Mutational analysis of an antibody Fv against an ArnR1-like winged helix-turn-helix domain-containing protein from Geoglobus

Target sequence: MRDELADKPGLLFKERVLEILLTIYSGENEGKEIYIQYIANKINSPHSYVWLVIKKLEDVGLVESVQSGRVRIIHLTDKGYEVCSHIKKIIELLDRG

Starting Fv, numbered sequentially within each chain: VH: QVQLVQSGAEVKKPGSSVKVSCKASGYNFTSRAIHWVRQAPGQGLEWMGWIQAGKGDTQYNEKFKGRVTITADKSTSTAYMELSSLRSEDTAVYYCARYSILGSYWGQGTTVTVSS VL: DIQMTQSPSSLSASVGDRVTITCKASQNIYRNLAWYQQKPGKAPKSLISSATNLASGVPSRFSGSGSGTDFTLTISSLQPEDFATYFCQQVESSPSTFGQGTKVEIK

Predicted complex (target, then binder):
Amino acid sequence: MRDELADKPGLLFKERVLEILLTIYSGENEGKEIYIQYIANKINSPHSYVWLVIKKLEDVGLVESVQSGRVRIIHLTDKGYEVCSHIKKIIELLDRG
Amino acid sequence: QVQLVQSGAEVKKPGSSVKVSCKASGYNFTSRAIHWVRQAPGQGLEWMGWIQAGKGDTQYNEKFKGRVTITADKSTSTAYMELSSLRSEDTAVYYCARYSILGSYWGQGTTVTVSS
Amino acid sequence: DIQMTQSPSSLSASVGDRVTITCKASQNIYRNLAWYQQKPGKAPKSLISSATNLASGVPSRFSGSGSGTDFTLTISSLQPEDFATYFCQQVESSPSTFGQGTKVEIK
Repeated sequence: MRDELADKPGLLFKERVLEILLTIYSGENEGKEIYIQYIANKINSPHSYVWLVIKKLEDVGLVESVQSGRVRIIHLTDKGYEVCSHIKKIIELLDRG
Repeated sequence: QVQLVQSGAEVKKPGSSVKVSCKASGYNFTSRAIHWVRQAPGQGLEWMGWIQAGKGDTQYNEKFKGRVTITADKSTSTAYMELSSLRSEDTAVYYCARYSILGSYWGQGTTVTVSS
Repeated sequence: DIQMTQSPSSLSASVGDRVTITCKASQNIYRNLAWYQQKPGKAPKSLISSATNLASGVPSRFSGSGSGTDFTLTISSLQPEDFATYFCQQVESSPSTFGQGTKVEIK
């Protein structure tokens, strides 16, 4: 037994979690309002699953949410924004020959 | 207070390049994207692209296909837009903007005139 | 590219009038629409984001409605400072695109 995975890295290695994070990241850069049903529609995933992932991402400090009328608006924290920027760089490196 | 201050007006000849600056203050420059939008005389607004100042991620309107380059200098909190191979139809006011759900913040605009 | 069709292109109105401007997207943009006011020689000023959210410091006589493809900006009682050109912008899909504008003039 040589390694122990931290909760935070283990969360980020899940494909659906990356899709959710990158949907929020793209929306932040484009000036979009991001809410849970929007994410669910964009990644073709159940609302309840997206809600669960968002709660986990809040718990580790990568996103925050604010109730705005009947919808819950999702924002990246500064840490979340930085994490997403690094994820994008890793994806770019993997795409190079 | 969020503030975007742009460089002054420029007169350019066809075929040359222009580089417009946009100095940001009042927020964490690396935490938000800066967008560039232009407006030809008497015309509507045209989105050119954005840069995320922290890591340099960019996206461009393909209409400009390799003629536009957007960069950022974190040490001076300044974004730049360079448009090359200028044509007379590139005559416009060029704006930088930081979009926000609380309202967008725009620079004062930089007039670029392309004439022979 | 998403086309934004704005109407009318211009209108004449008197102080106190109710003014309605519409914007139609060529495909679903959800609620990812913004409204701007622009006066001659000035940068655009944000009025509304996300179709309905009033920007900070914007008077309550301005309101936005709609989702999907059809959106409306309403000025409930036009004031002298409201004579300007108004633009919509979709931010759902790259490239972001603007309507051609609606000029609101004094009657």

All structures and binding effects described here, however plausible, were computed rather than measured.

1. The heavy-chain p.Gly54Val and p.Lys55Gly form was predicted to grip the target more tightly than the starting Fv, and became the parent sequence. In CDR-H2, Lys55 had formed a salt bridge with target Glu82 and rested against target Ser85. Val54 now covered Ser85, while the Gly55 backbone hydrogen-bonded to target Ser85 and Lys89. A close approach to this helix may have outweighed the lost charge pair.

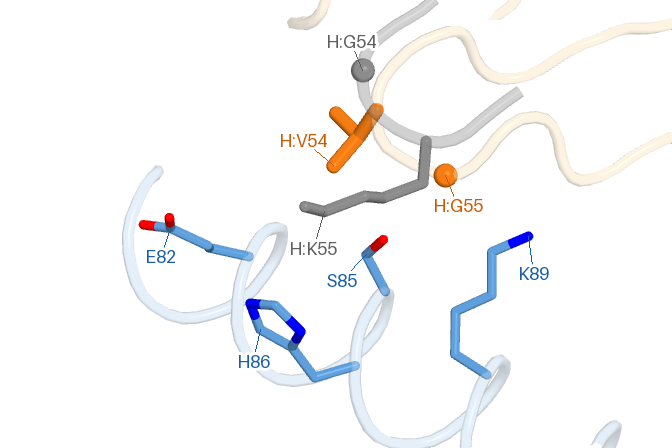
Heavy-chain p.Lys55Gly and p.Gly54Val near target Glu82, Ser85 and Lys89, with old side chains gray, new ones orange and target residues blue. These views use one predicted model apiece and draw its polar contacts as dashes; the discussion ignores those that don't recur across predictions.

2. With light-chain p.Tyr30Asn and p.Val91His, affinity was estimated to be lower than that of the parent sequence. In CDR-L1, Asn30 lost the tyrosine's contacts with target Tyr38 and Asn41. In CDR-L3, His91 left target Lys32 for target Gly31 and the Glu30 backbone. Neighbouring light-chain Glu92 lost its salt bridges to target Lys32 and Lys42, a plausible source of the decline.

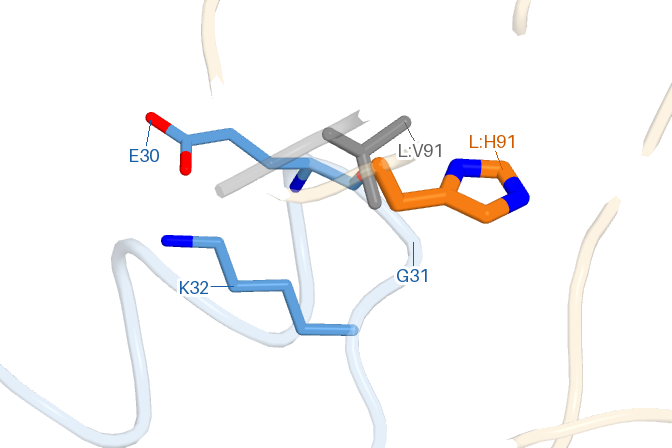
Light-chain p.Val91His beside target Glu30, Gly31 and Lys32.

3. Predicted binding went down sharply with heavy-chain p.Asp57Ala and light-chain p.Glu92Leu. Asp57 had only grazed the target, whereas Glu92 had paired with target Lys32 and Lys42 and hydrogen-bonded to target Tyr38. Leucine's side chain can do neither, which may explain the loss, although the complex could not be modelled reliably.

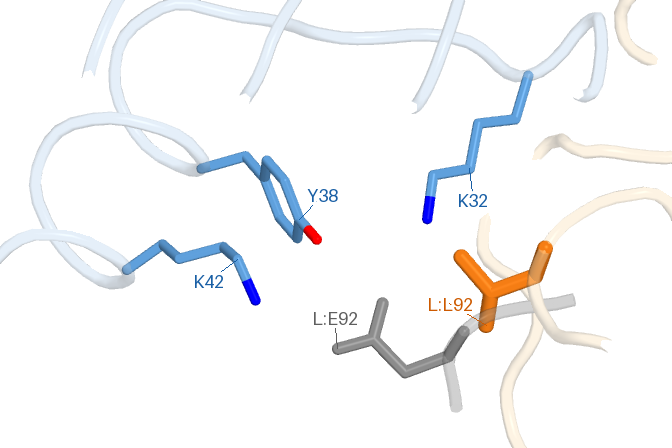
Light-chain p.Glu92Leu with target Lys32, Tyr38 and Lys42.

4. The light-chain p.Asn32Trp and p.Val91Tyr form was predicted to hold the target more tightly, and became the parent sequence. Both original residues had lain against target Lys32. Trp32 additionally reached target Tyr38, while Tyr91 added contact with target Gly31 and a backbone hydrogen bond to Lys32. The larger rings probably covered this loop more fully, though their contributions were not separated.

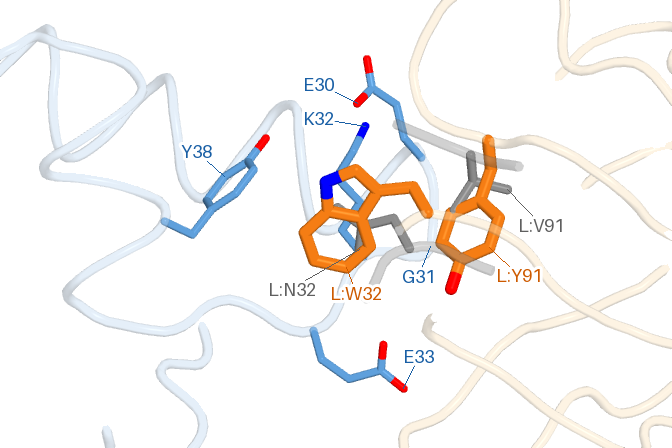
Light-chain p.Asn32Trp and p.Val91Tyr around target Gly31, Lys32 and Tyr38.

5. The affinity of the heavy-chain p.Arg32Ile and light-chain p.Tyr91Ile candidate was estimated to be close to that of the parent sequence, which was retained. Heavy-chain residue 32 remained peripheral, brushing target His75. Ile91 reproduced the tyrosine's contacts with target Gly31 and Lys32, suggesting that nonpolar bulk could serve here without a ring.

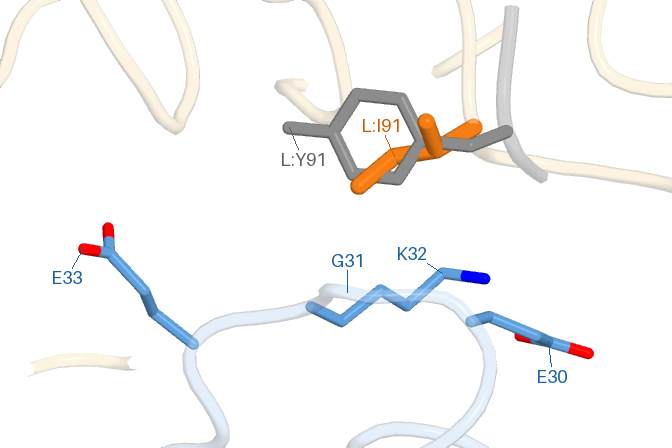
Light-chain p.Tyr91Ile beside target Gly31 and Lys32.

6. Modelled binding went up with heavy-chain p.Tyr99Phe and p.Ile101Pro plus light-chain p.Trp32Tyr, and this candidate became the parent sequence. In CDR-H3, Phe99 drew back from target Gly31, and Pro101 kept contact with target Glu33 but lost target Ile73. Light-chain Tyr32 still met target Lys32 and Tyr38, adding a hydrogen bond to the Glu33 backbone, and light-chain Tyr30 regained target Tyr38 and Asn41. The new bond or a stiffer proline-containing loop could have helped.

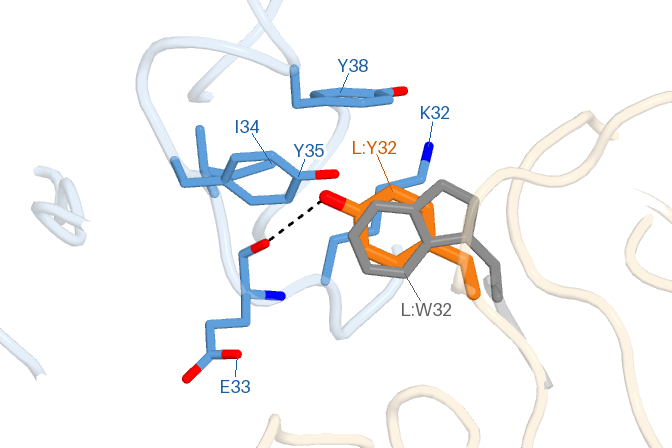
Light-chain p.Trp32Tyr among target Lys32, Glu33 and Tyr38.

7. The heavy-chain p.Gly56Asp and light-chain p.Tyr32Trp form was expected to grip less tightly, and was discarded. Heavy-chain residue 56 made no stable contact before or after. Trp32 spread onto target Tyr35 but lost the bond to the target Glu33 backbone, and light-chain Tyr30 came away from target Tyr38 and Asn41. Neither mutation could be singled out as the cause.

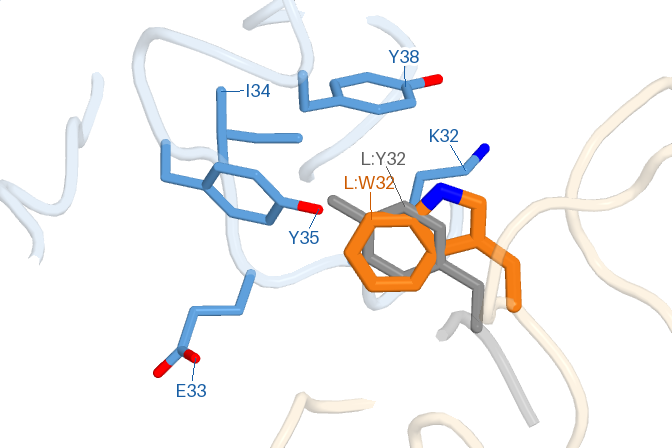
Light-chain p.Tyr32Trp with target Lys32, Glu33, Tyr35 and Tyr38.

8. With heavy-chain p.Gln52Val and light-chain p.Tyr32Trp, estimated affinity was close to that of the parent sequence, which was kept. Val52 preserved the glutamine's packing against target Tyr25 and Tyr81 without its hydrogen bond to target Asn29. Trp32 retained target Lys32 and Tyr38 but not the Glu33 backbone bond. Both bonds appeared dispensable, unless new heavy-chain contacts with target Asp78 and Ser85 compensated.

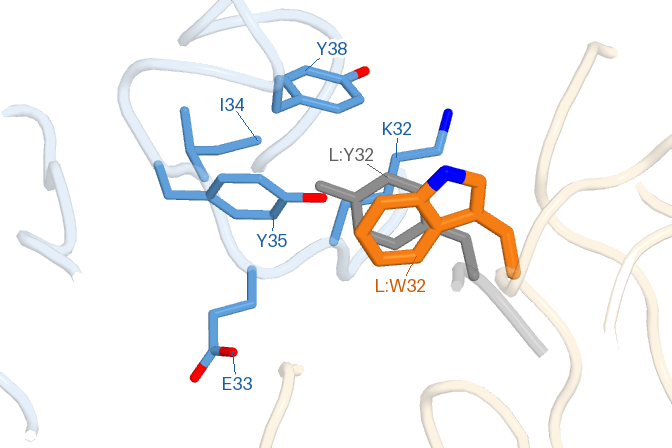
Light-chain p.Tyr32Trp near target Lys32, Glu33 and Tyr38.

9. Predicted binding stayed level with heavy-chain p.Gln52Val plus light-chain p.Tyr30Asn and p.Tyr32Trp, leaving the parent sequence in place. Val52 behaved as before, Trp32 also touched target Tyr35, and Asn30 made no lasting contact. Only Asn30 distinguished this from candidate 8, so light-chain Tyr30 seemed expendable beside Trp32, where it had already lost its target contacts.

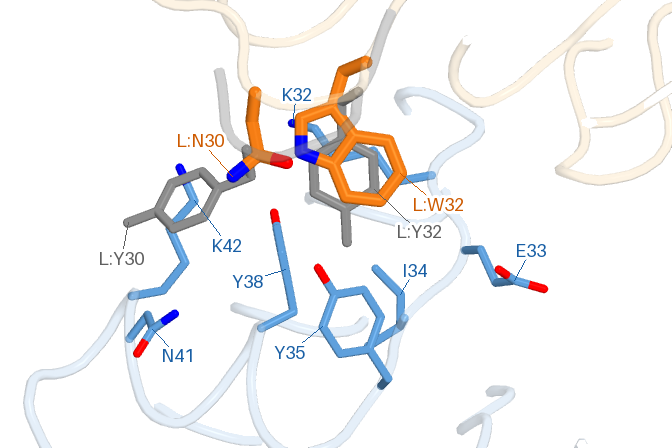
Light-chain p.Tyr32Trp and p.Tyr30Asn with target Lys32, Tyr35, Tyr38 and Asn41.

10. The form carrying heavy-chain p.Gln52Val and p.Gly55Asn with light-chain p.Tyr32Trp was predicted to grip far less tightly. Val52 touched only target Tyr81, while Trp32 again lay across the target Lys32 loop. Asn55 exchanged glycine's backbone bond to target Lys89 for hydrogen bonds to target Ser85. Comparison with candidate 8 isolated p.Gly55Asn as the damaging mutation. Despite its new bonds, a side chain here may have kept CDR-H2 from settling against the helix.

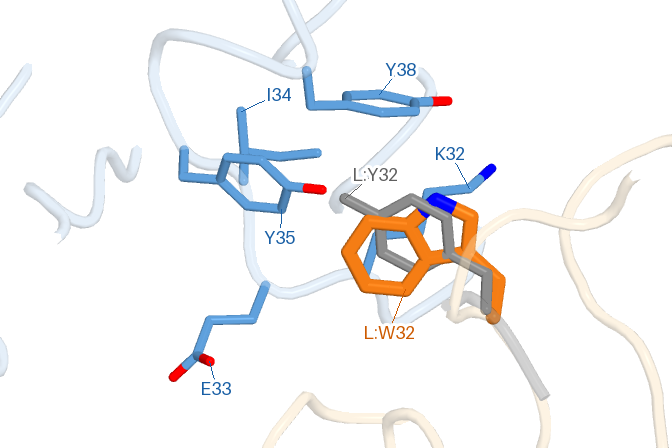
Light-chain p.Tyr32Trp alongside target Lys32, Glu33, Tyr35 and Tyr38.

11. The light-chain p.Tyr32Phe and p.Ser50Leu candidate had a lower estimated affinity than the parent sequence. Phe32 kept target Lys32 and Tyr38 and reached Tyr35 but, lacking a hydroxyl, lost the bond to the target Glu33 backbone. In CDR-L2, Leu50 pressed on target Glu33 and Tyr35, where serine had only skimmed Glu33. Light-chain Arg31 lost its salt bridge to Glu33, so nonpolar contact may have been a poor exchange around this acidic residue.

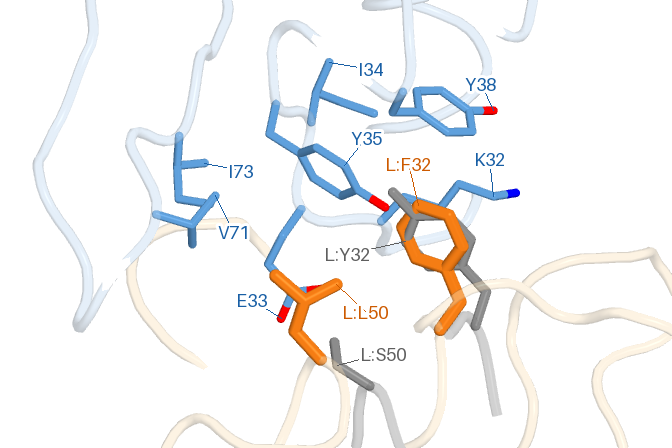
Light-chain p.Tyr32Phe and p.Ser50Leu near target Lys32, Glu33, Tyr35 and Tyr38.

12. Modelled binding stayed put with heavy-chain p.Gly56Asp and light-chain p.Ala55Val, and neither was adopted. Neither position engaged the target consistently, before or after. Since Asp56 was tolerated here and Trp32 in candidate 8, their combined cost in candidate 7 remained unexplained by the contacts.

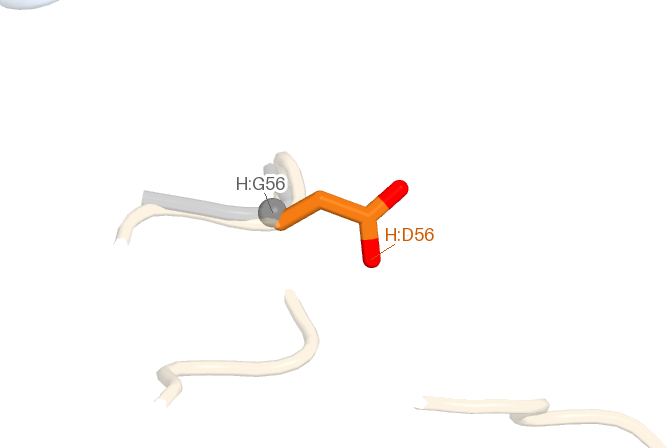
Heavy-chain p.Gly56Asp, with no target residue close enough to be drawn.

13. The heavy-chain p.Gln52Leu and light-chain p.Tyr32Glu form was expected to hold the target less tightly. Leu52, like the valine tolerated earlier, contacted target Tyr25 and Tyr81 without bonding to Asn29. Glu32 touched target Lys32 but formed no salt bridge, and lost target Tyr38 and the Glu33 backbone. Removal of the aromatic ring was therefore the likelier cause.

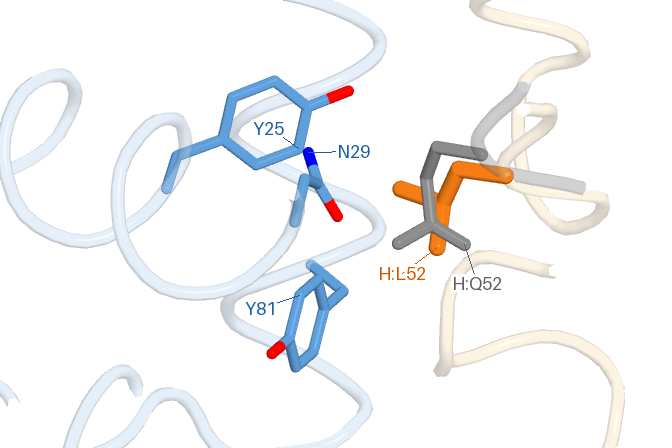
Heavy-chain p.Gln52Leu with target Tyr25, Asn29 and Tyr81.

14. With heavy-chain p.Val54Ala and p.Pro101Val plus light-chain p.Tyr30Asn, estimated affinity was far below that of the parent sequence. Val54 had rested on target Tyr81 and Glu82, whereas the smaller alanine only brushed Tyr81 and Ser85. Val101 kept target Glu33 and added His75, while Asn30 gave up target Tyr38 and Asn41. Light-chain Glu92 also lost Tyr38 and its salt bridge to target Lys32, suggesting that both chains had loosened.

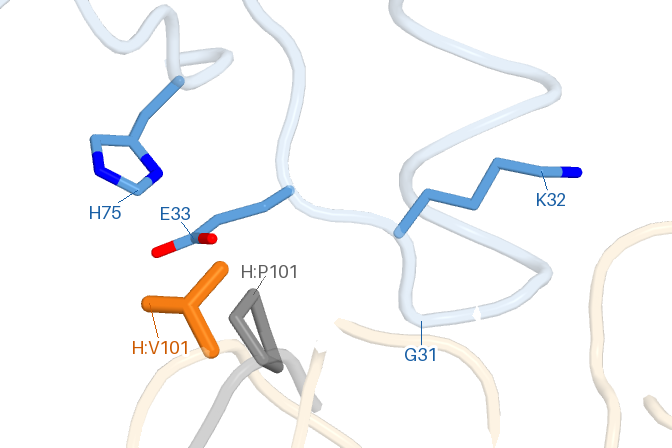
Heavy-chain p.Pro101Val near target Glu33 and His75.

15. Predicted binding went down steeply with heavy-chain p.Asp57Ser and light-chain p.Glu92Arg. Ser57 lost the aspartate's contacts with target Tyr25 and Lys88, and relief of its repulsion with target Glu92 brought no net benefit. Light-chain Arg92 kept only the backbone bond to target Lys32. A positive charge was presumably ill suited to a site flanked by target Lys32 and Lys42.

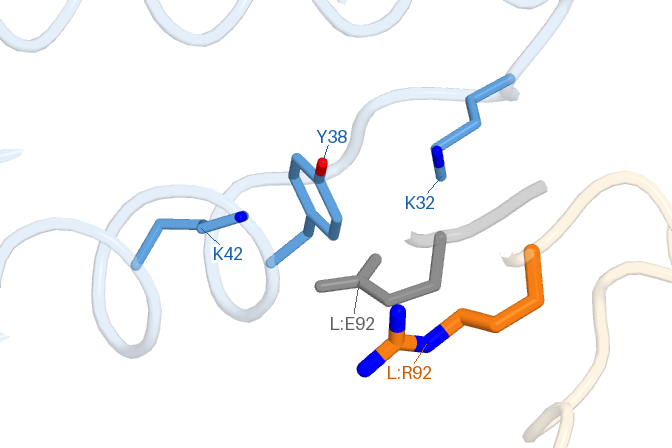
Light-chain p.Glu92Arg with target Lys32, Tyr38 and Lys42.

16. The form combining heavy-chain p.Ser31Ile and p.Gly55Arg with light-chain p.Glu92Thr was predicted to grip much less tightly. Ile31 met target Asp78, where serine had grazed target Tyr81. Arg55 touched target Ser85 and paired with target Glu92, but lost the backbone bond to target Lys89. Light-chain Thr92, short and uncharged, lost both salt bridges and target Tyr38. Earlier candidates made both Arg55 and Thr92 plausible causes.

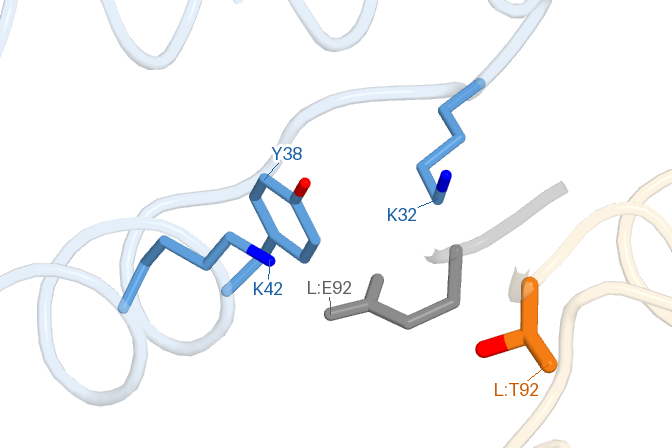
Light-chain p.Glu92Thr with target Lys32, Tyr38 and Lys42.

Candidate 6 was the best overall, with a confidently modelled interface and far stronger predicted binding than the starting Fv. It carried heavy-chain p.Gly54Val, p.Lys55Gly, p.Tyr99Phe and p.Ile101Pro, and light-chain p.Asn32Tyr and p.Val91Tyr.

Final sequence: VH: QVQLVQSGAEVKKPGSSVKVSCKASGYNFTSRAIHWVRQAPGQGLEWMGWIQAVGGDTQYNEKFKGRVTITADKSTSTAYMELSSLRSEDTAVYYCARFSPLGSYWGQGTTVTVSS VL: DIQMTQSPSSLSASVGDRVTITCKASQNIYRYLAWYQQKPGKAPKSLISSATNLASGVPSRFSGSGSGTDFTLTISSLQPEDFATYFCQQYESSPSTFGQGTKVEIK

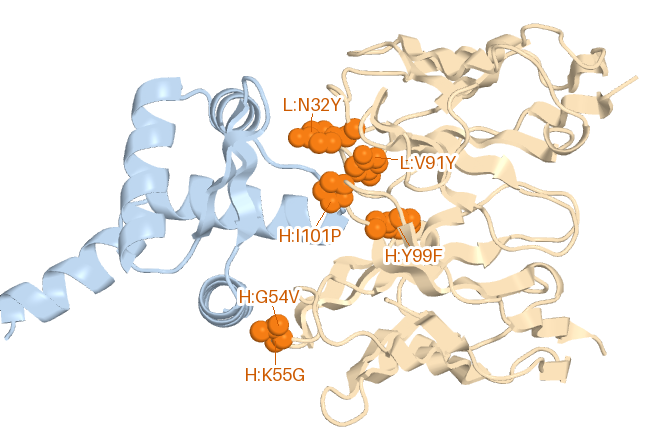
The final complex, with the target pale blue, the binder pale orange and side chains that differ from the start as orange spheres.

On the light chain, the predictions favored an acidic residue at position 92, facing target Lys32, Tyr38 and Lys42. Every candidate replacing this glutamate fared far worse, although each carried other mutations. They also favored an aromatic ring at position 32, preferably tyrosine, tyrosine or isoleucine at 91 against target Gly31 and Lys32, and Arg31 paired with target Glu33.

On the heavy chain, they favored Val54 against target Tyr81 and Glu82, Gly55 beside target Lys89, and glutamine or valine at 52 against target Tyr25 and Tyr81. Ala33, His35 and Trp50 surrounded target Asn29 but were never varied, while Asp57 near target Tyr25 and Pro101 against target Glu33 were never tested alone. The changes that the predictions most discouraged were adding a side chain at heavy-chain 55 and removing the negative charge at light-chain 92, followed by stripping the ring from light-chain 32.